The target was an archaeal protein containing a bat-type helix-turn-helix (HTH) domain. Its binding site lay mainly on a set of beta strands, where hydrophobic side chains sat among charged ones, and extended to a neighbouring helical patch.

Target sequence: MVVSATIEQSSMMKGAMLFDYVNSAHFMLQEKTLDDNNGLRVLVRMESNDTKRISDIPPESGFTLKRKISATENEALIIGDFVGPLMQMIAQTKNCWLQANSWIDKEKGLHLTIVGTNEALRKYRRKISEVLPPDFGINISKSIKLRHILAPKLSARQSEIITLAVDLGYYEKPRRTTQEEIASIVQLSQGTVAEHLQLAENSVMQSIITQY

The starting design was a helical minibinder of 64 residues: MSEEEEKVRYFAERYGLEYEEVEEAFELVEKLFKKRGKSINSPFEEAEFMNVVFEILDFLKSKR

Here is the predicted structure of the unmutated complex.
């Protein structure tokens, strides 16, 4: 069973060197642990007053830019390396990883969602307590709600058909379409569409139950 | 037309993006998941994959 924990720190982040360059970082995907388990490589959306300055962030900040994928003046989608106690402890804990509902913010502090087995999260909590003093201002809570990390397993065809059904109002009351109309659009028989919808619906419902 | 090409075309139309932009988003996330290792074969990994793709597509749409 996979569970999550939320780690929050109050707004002490404005003194961190990283926040001389960016206002926030929203972690989207952990790519890998770094060599010697000293941090994580992650896909990140950064908000900044000037995203051209992201390439100038010194490594002493605990961040190293690896790739800028796309950017506007105020937002950038990047791959970068984060080192520091919280990220390092994730890297050093088997069956533990950073979850997308995680961010750091100059004004708001930090919010990390860590997912893993119960054993992994207990090890992570113990490691953090050994590295950070109790008065560091970190609140750790355990959450079992994983709805934002679970989605139904749908084939590309099932995903297409159920999306079309939603868009055309098949699931509305009263329905605004029929399976026959959907079938005509995707060039399948009505019976085939019915089967795909049934399988997709079952997958969605199973995904909902797994979240609880 | 392949199943992958149909999917890319569908999301390109839905997001108002070029086919190549959507294709590159899928390829990027696939590469990142490969580098993560074996955790991708759980329901959590499949959900995370598509959510990350959608966040990238939303970012690309917002640039317009």
């Amino acid at each position: 069973m996979v569970v999550s924990a939320t780690i929050e720190q109050s707004s002490m982040m404005k003194g961190a060197m990283l926040f001389d360059y960016v206002n926030s970082a929203h972690f989207m995907l952990q790519e890998k642990t770094l060599d010697d388990n000293n941090g994580l490589r992650v896909l990140v959306r950064m908000e900044s007053n000037d995203t051209k300055r992201i390439s100038d962030i010194p490594p002493e900040s605990g961040f190293t830019l690896k790739r800028k994928i796309s950017a506007t003046e105020n937002e950038a989608l990047i791959i970068g390396d984060f080192v520091g106690p919280l990220m390092q402890m994730i890297a050093q804990t088997k069956n533990c990883w950073l979850q997308a509902n995680s961010w750091i913010d100059k004004e708001k502090g930090l919010h990390l969602t860590i997912v893993g087995t119960n054993e992994a999260l207990r090890k992570y909590r113990r490691k953090i307590s050994e590295v950070l003093p109790p008065d560091f201002g970190i609140n750790i809570s355990k959450s079992i709600k994983l709805r934002h990390i679970l989605a139904p397993k749908l084939s590309a065809r099932q995903s297409e058909i159920i999306t079309l059904a939603v868009d055309l109002g098949y699931y509305e009351k009263p329905r605004r379409t029929t399976q026959e109309e959907i079938a005509s659009i995707v060039q399948l028989s009505q019976g085939t569409v019915a089967e795909h919808l049934q399988l997709a619906e079952n997958s969605v419902m199973q995904s909902i139950i797994t979240q609880y | 037309m392949s199943e992958e090409e149909e999917k890319v075309r569908y999301f390109a139309e839905r997001y108002g993006l070029e086919y190549e932009e959507v294709e590159e988003a899928f390829e990027l996330v696939e590469k990142l998941f490969k580098k993560r290792g074996k955790s991708i074969n759980s329901p959590f990994e499949e959900a995370e994959f598509m959510n990350v793709v959608f966040e990238i597509l939303d970012f690309l749409k917002s640039k317009r």

The binder met the target chiefly through its second and third helices. Each variant was compared with the parent sequence, meaning the best design at that point. All structures and effects described here were predicted by computation, and none was checked by experiment.

Tryptophan in place of Leu28, in the binder's second helix, was predicted to be severely damaging. The leucine had rested against Ile69 of the target, whereas the variant could not be placed on the target with confidence. The indole ring may have been too bulky for a space that suited leucine.

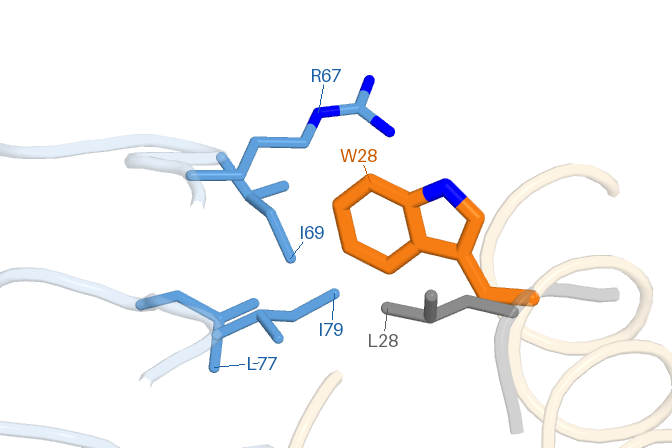
Tryptophan in place of binder Leu28, with the old side chain in gray, the new one in orange and target Arg67, Ile69, Leu77 and Ile79 in blue. Each close-up shows one of several predicted models, with close polar atoms joined by dashes; the text counts only contacts that most of the models share.

With alanine in place of Leu32, one turn along the same helix, the design ranked lower. Leucine had reached target Leu29, Glu31 and Leu43, and no reliable binding arrangement emerged without it. A methyl group probably could not cover this largely hydrophobic surface.

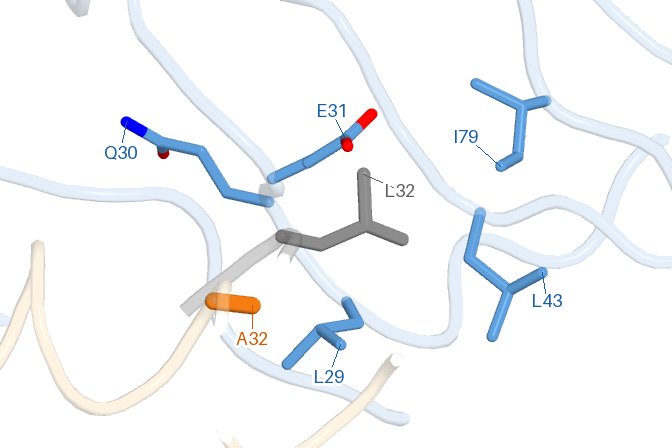
Alanine in place of binder Leu32, near target Leu29, Glu31 and Leu43.

Glutamine in place of Leu28 was expected to hurt greatly. Where leucine had packed against target Ile69, the variant's mode of binding was uncertain. Glutamine is close to leucine in size but ends in a polar amide, so this result and the one for tryptophan suggested a need for both moderate size and nonpolar character.

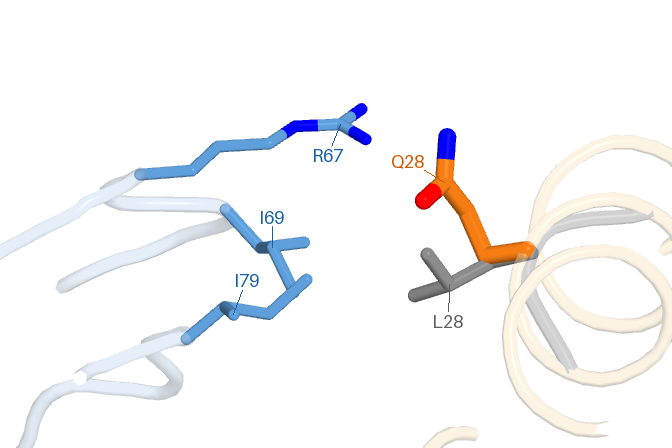
Glutamine in place of binder Leu28, overlaid on the parent's pose beside target Arg67, Ile69 and Ile79.

Threonine in place of Val52, in the third helix, was predicted to be advantageous. Valine had touched target Met28 and Leu29. Threonine kept only the Leu29 contact, but the binder shifted and its Ile56 reached target Leu43. Threonine retains the branched shape of valine while exchanging a methyl for a hydroxyl, and the benefit may have come from the adjusted packing nearby. This variant became the parent sequence.

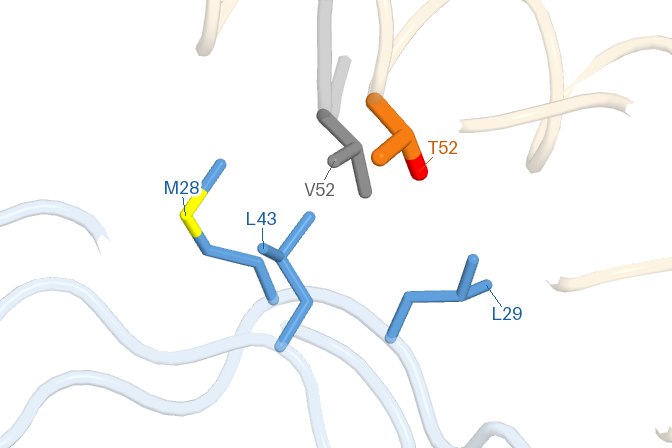
Threonine in place of binder Val52, with target Met28, Leu29 and Leu43.

A variant with isoleucine in place of Leu60, further along the third helix, ranked worse. Leucine had only grazed target Ser70; isoleucine made no lasting contact, and the binder moved. So small a loss hardly explained the result, although branching at the beta carbon may have suited the helix less well.

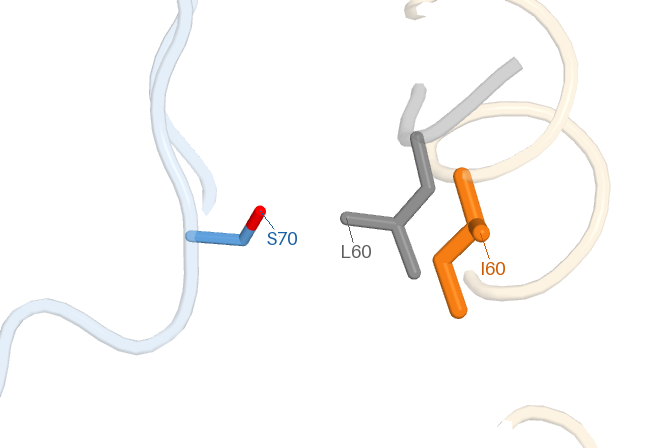
Isoleucine in place of binder Leu60, near target Ser70.

Arginine in place of Ser62, near the end of the third helix, was expected to enhance affinity. Serine had scarcely reached target Glu75, whereas the long, positively charged arginine formed a salt bridge with it. The new charge also lay close to target Arg45, and as the binder shifted, its Ile56 lost contact with target Leu43. The salt bridge apparently outweighed both costs, and the mutation joined Thr52 in the parent sequence.

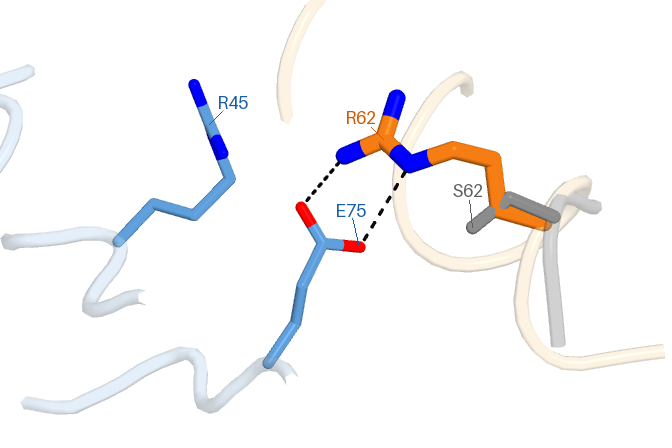
Arginine in place of binder Ser62, with target Arg45 and Glu75.

Arginine in place of Phe11, in the first helix, left the ranking about the same. Neither residue held a steady contact with the target, which probably explained why so large a chemical change mattered so little. The binder shifted and its Ile56 regained target Leu43 without evident benefit, and the mutation was not kept.

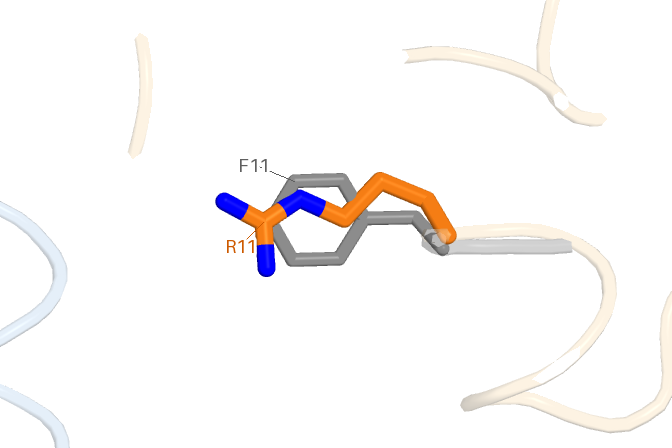
Arginine in place of binder Phe11, with no target residue near enough to be drawn.

In the second helix, tyrosine in place of Phe33 was predicted to be tolerated, with no clear gain. Either ring lay against target Leu29, so the added hydroxyl seemed to matter little. A change in the binder's position also brought its Ile40 against target Val2 and Trp97, but the parent sequence retained phenylalanine.

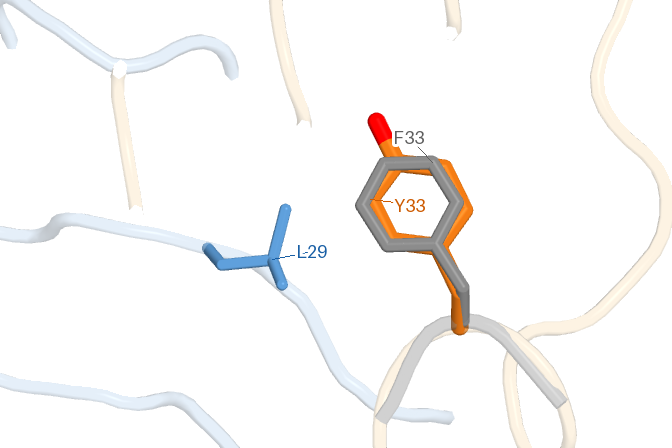
Tyrosine in place of binder Phe33 beside target Leu29, with the parent overlaid on the new pose.

Leucine in place of Lys63, at the end of the third helix, was expected to reduce affinity. Lysine had formed a hydrogen bond to target Ser70 while leaning on target Thr72. In the shifted complex leucine preserved the Thr72 contact, but its side chain could not form the hydrogen bond, a likely source of the penalty.

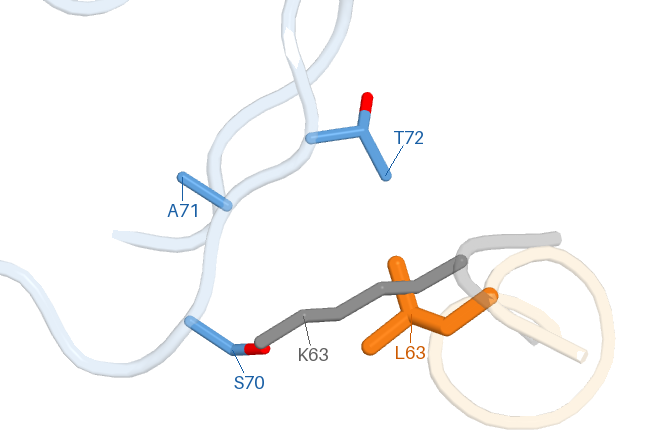
Leucine in place of binder Lys63, with target Ser70, Ala71 and Thr72.

With asparagine in place of Lys35, in the second helix, the design ranked higher. Lysine had made a salt bridge with target Glu31; asparagine remained against that residue and formed a hydrogen bond instead. The binder also moved, restoring the contact between its Ile56 and target Leu43. That contact had returned without benefit in the Arg11 variant, so the fit of the shorter, neutral amide may have mattered as well. Asn35 was carried forward with Thr52 and Arg62.

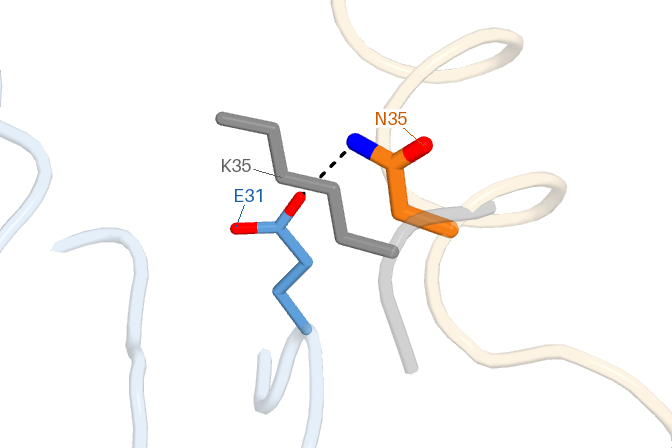
Asparagine in place of binder Lys35, beside target Glu31.

Lysine in place of Tyr10 was predicted to be neutral and was not adopted. Although the binder shifted, this first-helix position had no persistent contact with the target before or after, leaving the new charge without a partner across the interface.

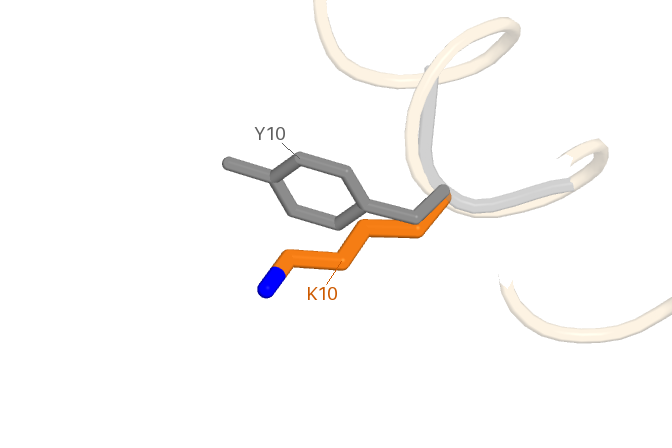
Lysine in place of binder Tyr10, with the parent overlaid on the new pose and no target residue close enough to show.

Arginine in place of Phe11, tried again in the parent sequence that now contained Asn35, ranked about level with it. Phenylalanine had made no steady contact, but in the repositioned binder arginine formed a salt bridge with target Glu181 and a hydrogen bond to the backbone of target Arg176. Binder Arg14 also bonded to the backbone of target Arg175, while binder Pro43 and Glu46 met target Leu164 and Ile185, respectively. These added contacts lay outside the main site and brought no predicted advantage, so Phe11 stayed.

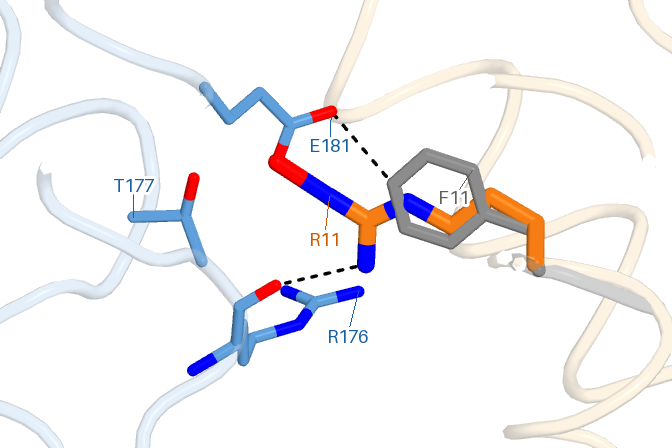
Arginine in place of binder Phe11 near target Arg176, Thr177 and Glu181, with the parent overlaid on the new pose.

Histidine in place of Arg14, also in the first helix, was expected neither to help nor to hurt. The binder's placement changed, but neither side chain engaged the target consistently. The arginine's charge therefore seemed dispensable for recognition, and the parent sequence was left as it was.

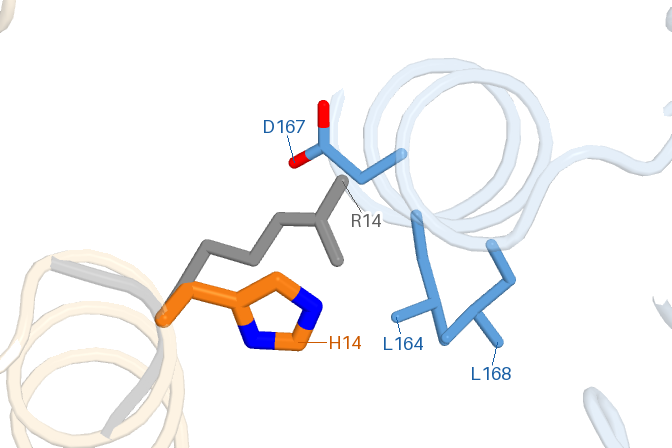
Histidine in place of binder Arg14, with target Leu164, Asp167 and Leu168 and the parent overlaid on the new pose.

The ranking was essentially unchanged by aspartate in place of Glu6. This mutation shortened a first-helix side chain while preserving its negative charge. The binder shifted, but neither acid had a stable partner on the target, and the change was not retained.

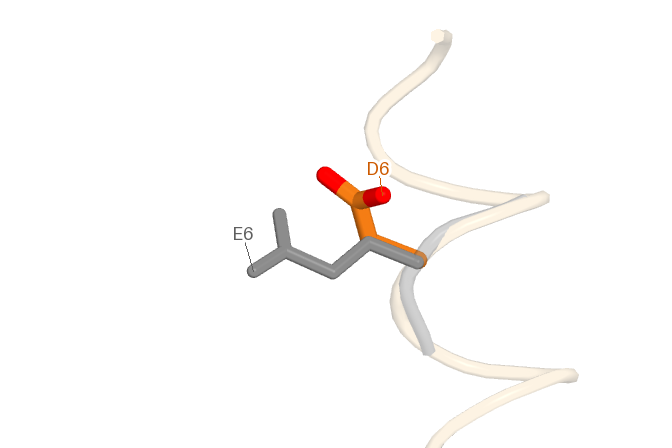
Aspartate in place of binder Glu6, with the parent overlaid on the new pose and no target residue within drawing range.

Glutamine in place of Leu28, now alongside Asn35, Thr52 and Arg62, was predicted to be damaging. Glutamine kept leucine's contact with target Ile69 and added a hydrogen bond to target Arg67, but the binder moved and its Ile56 parted from target Leu43. The penalty was milder than in the starting design, perhaps because the rest of the interface held better. Even so, a new hydrogen bond apparently did not compensate for poorer hydrophobic packing, and leucine remained.

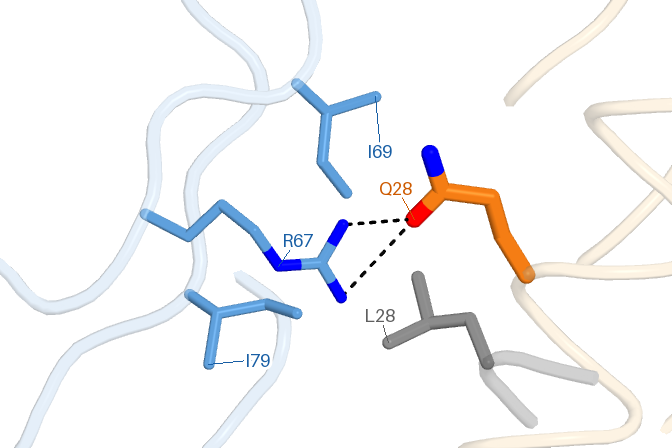
Glutamine in place of binder Leu28, with target Arg67, Ile69 and Ile79.

The best design overall carried asparagine in place of Lys35, threonine in place of Val52 and arginine in place of Ser62. It ranked far higher than the starting design, and its interface was predicted with confidence.

Final sequence: MSEEEEKVRYFAERYGLEYEEVEEAFELVEKLFKNRGKSINSPFEEAEFMNTVFEILDFLKRKR

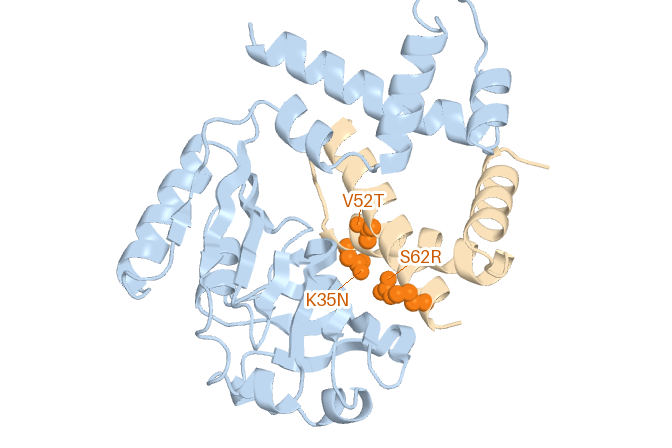
The final complex, with the target in pale blue, the binder in pale orange and the changed side chains Asn35, Thr52 and Arg62 as orange spheres.

Taken together, the predictions favored a binder that laid a hydrophobic face of its second and third helices across the target's strands. Leucine was preferred at binder position 28, against target Ile69, and at position 32, against target Leu29 and Leu43. Target Leu29 also accepted either phenylalanine or tyrosine at binder position 33, and beside it threonine did better than valine at position 52. Binder Ile56 covered target Leu43 and Leu77, binder Phe59 lay across target Arg45, Ser70 and Glu75 to Leu77, and binder Phe44 met the helical patch at target Ile149 and Leu150. These three positions were never varied, so their importance was inferred from the modelled contacts alone.

Around that face, the predictions favored polar side chains matched to particular partners: asparagine at binder position 35 for target Glu31, arginine at 62 for target Glu75 and lysine at 63 for target Ser70. Binder Arg36, also unvaried, added hydrogen bonds to the target backbone at Gln30 and Glu31. The binder changes to avoid were a very bulky or polar residue at 28, a truncated side chain at 32, isoleucine at 60 and loss of the hydrogen-bond donor at 63. Mutations in the first helix offered no predicted gain, even when they created new contacts.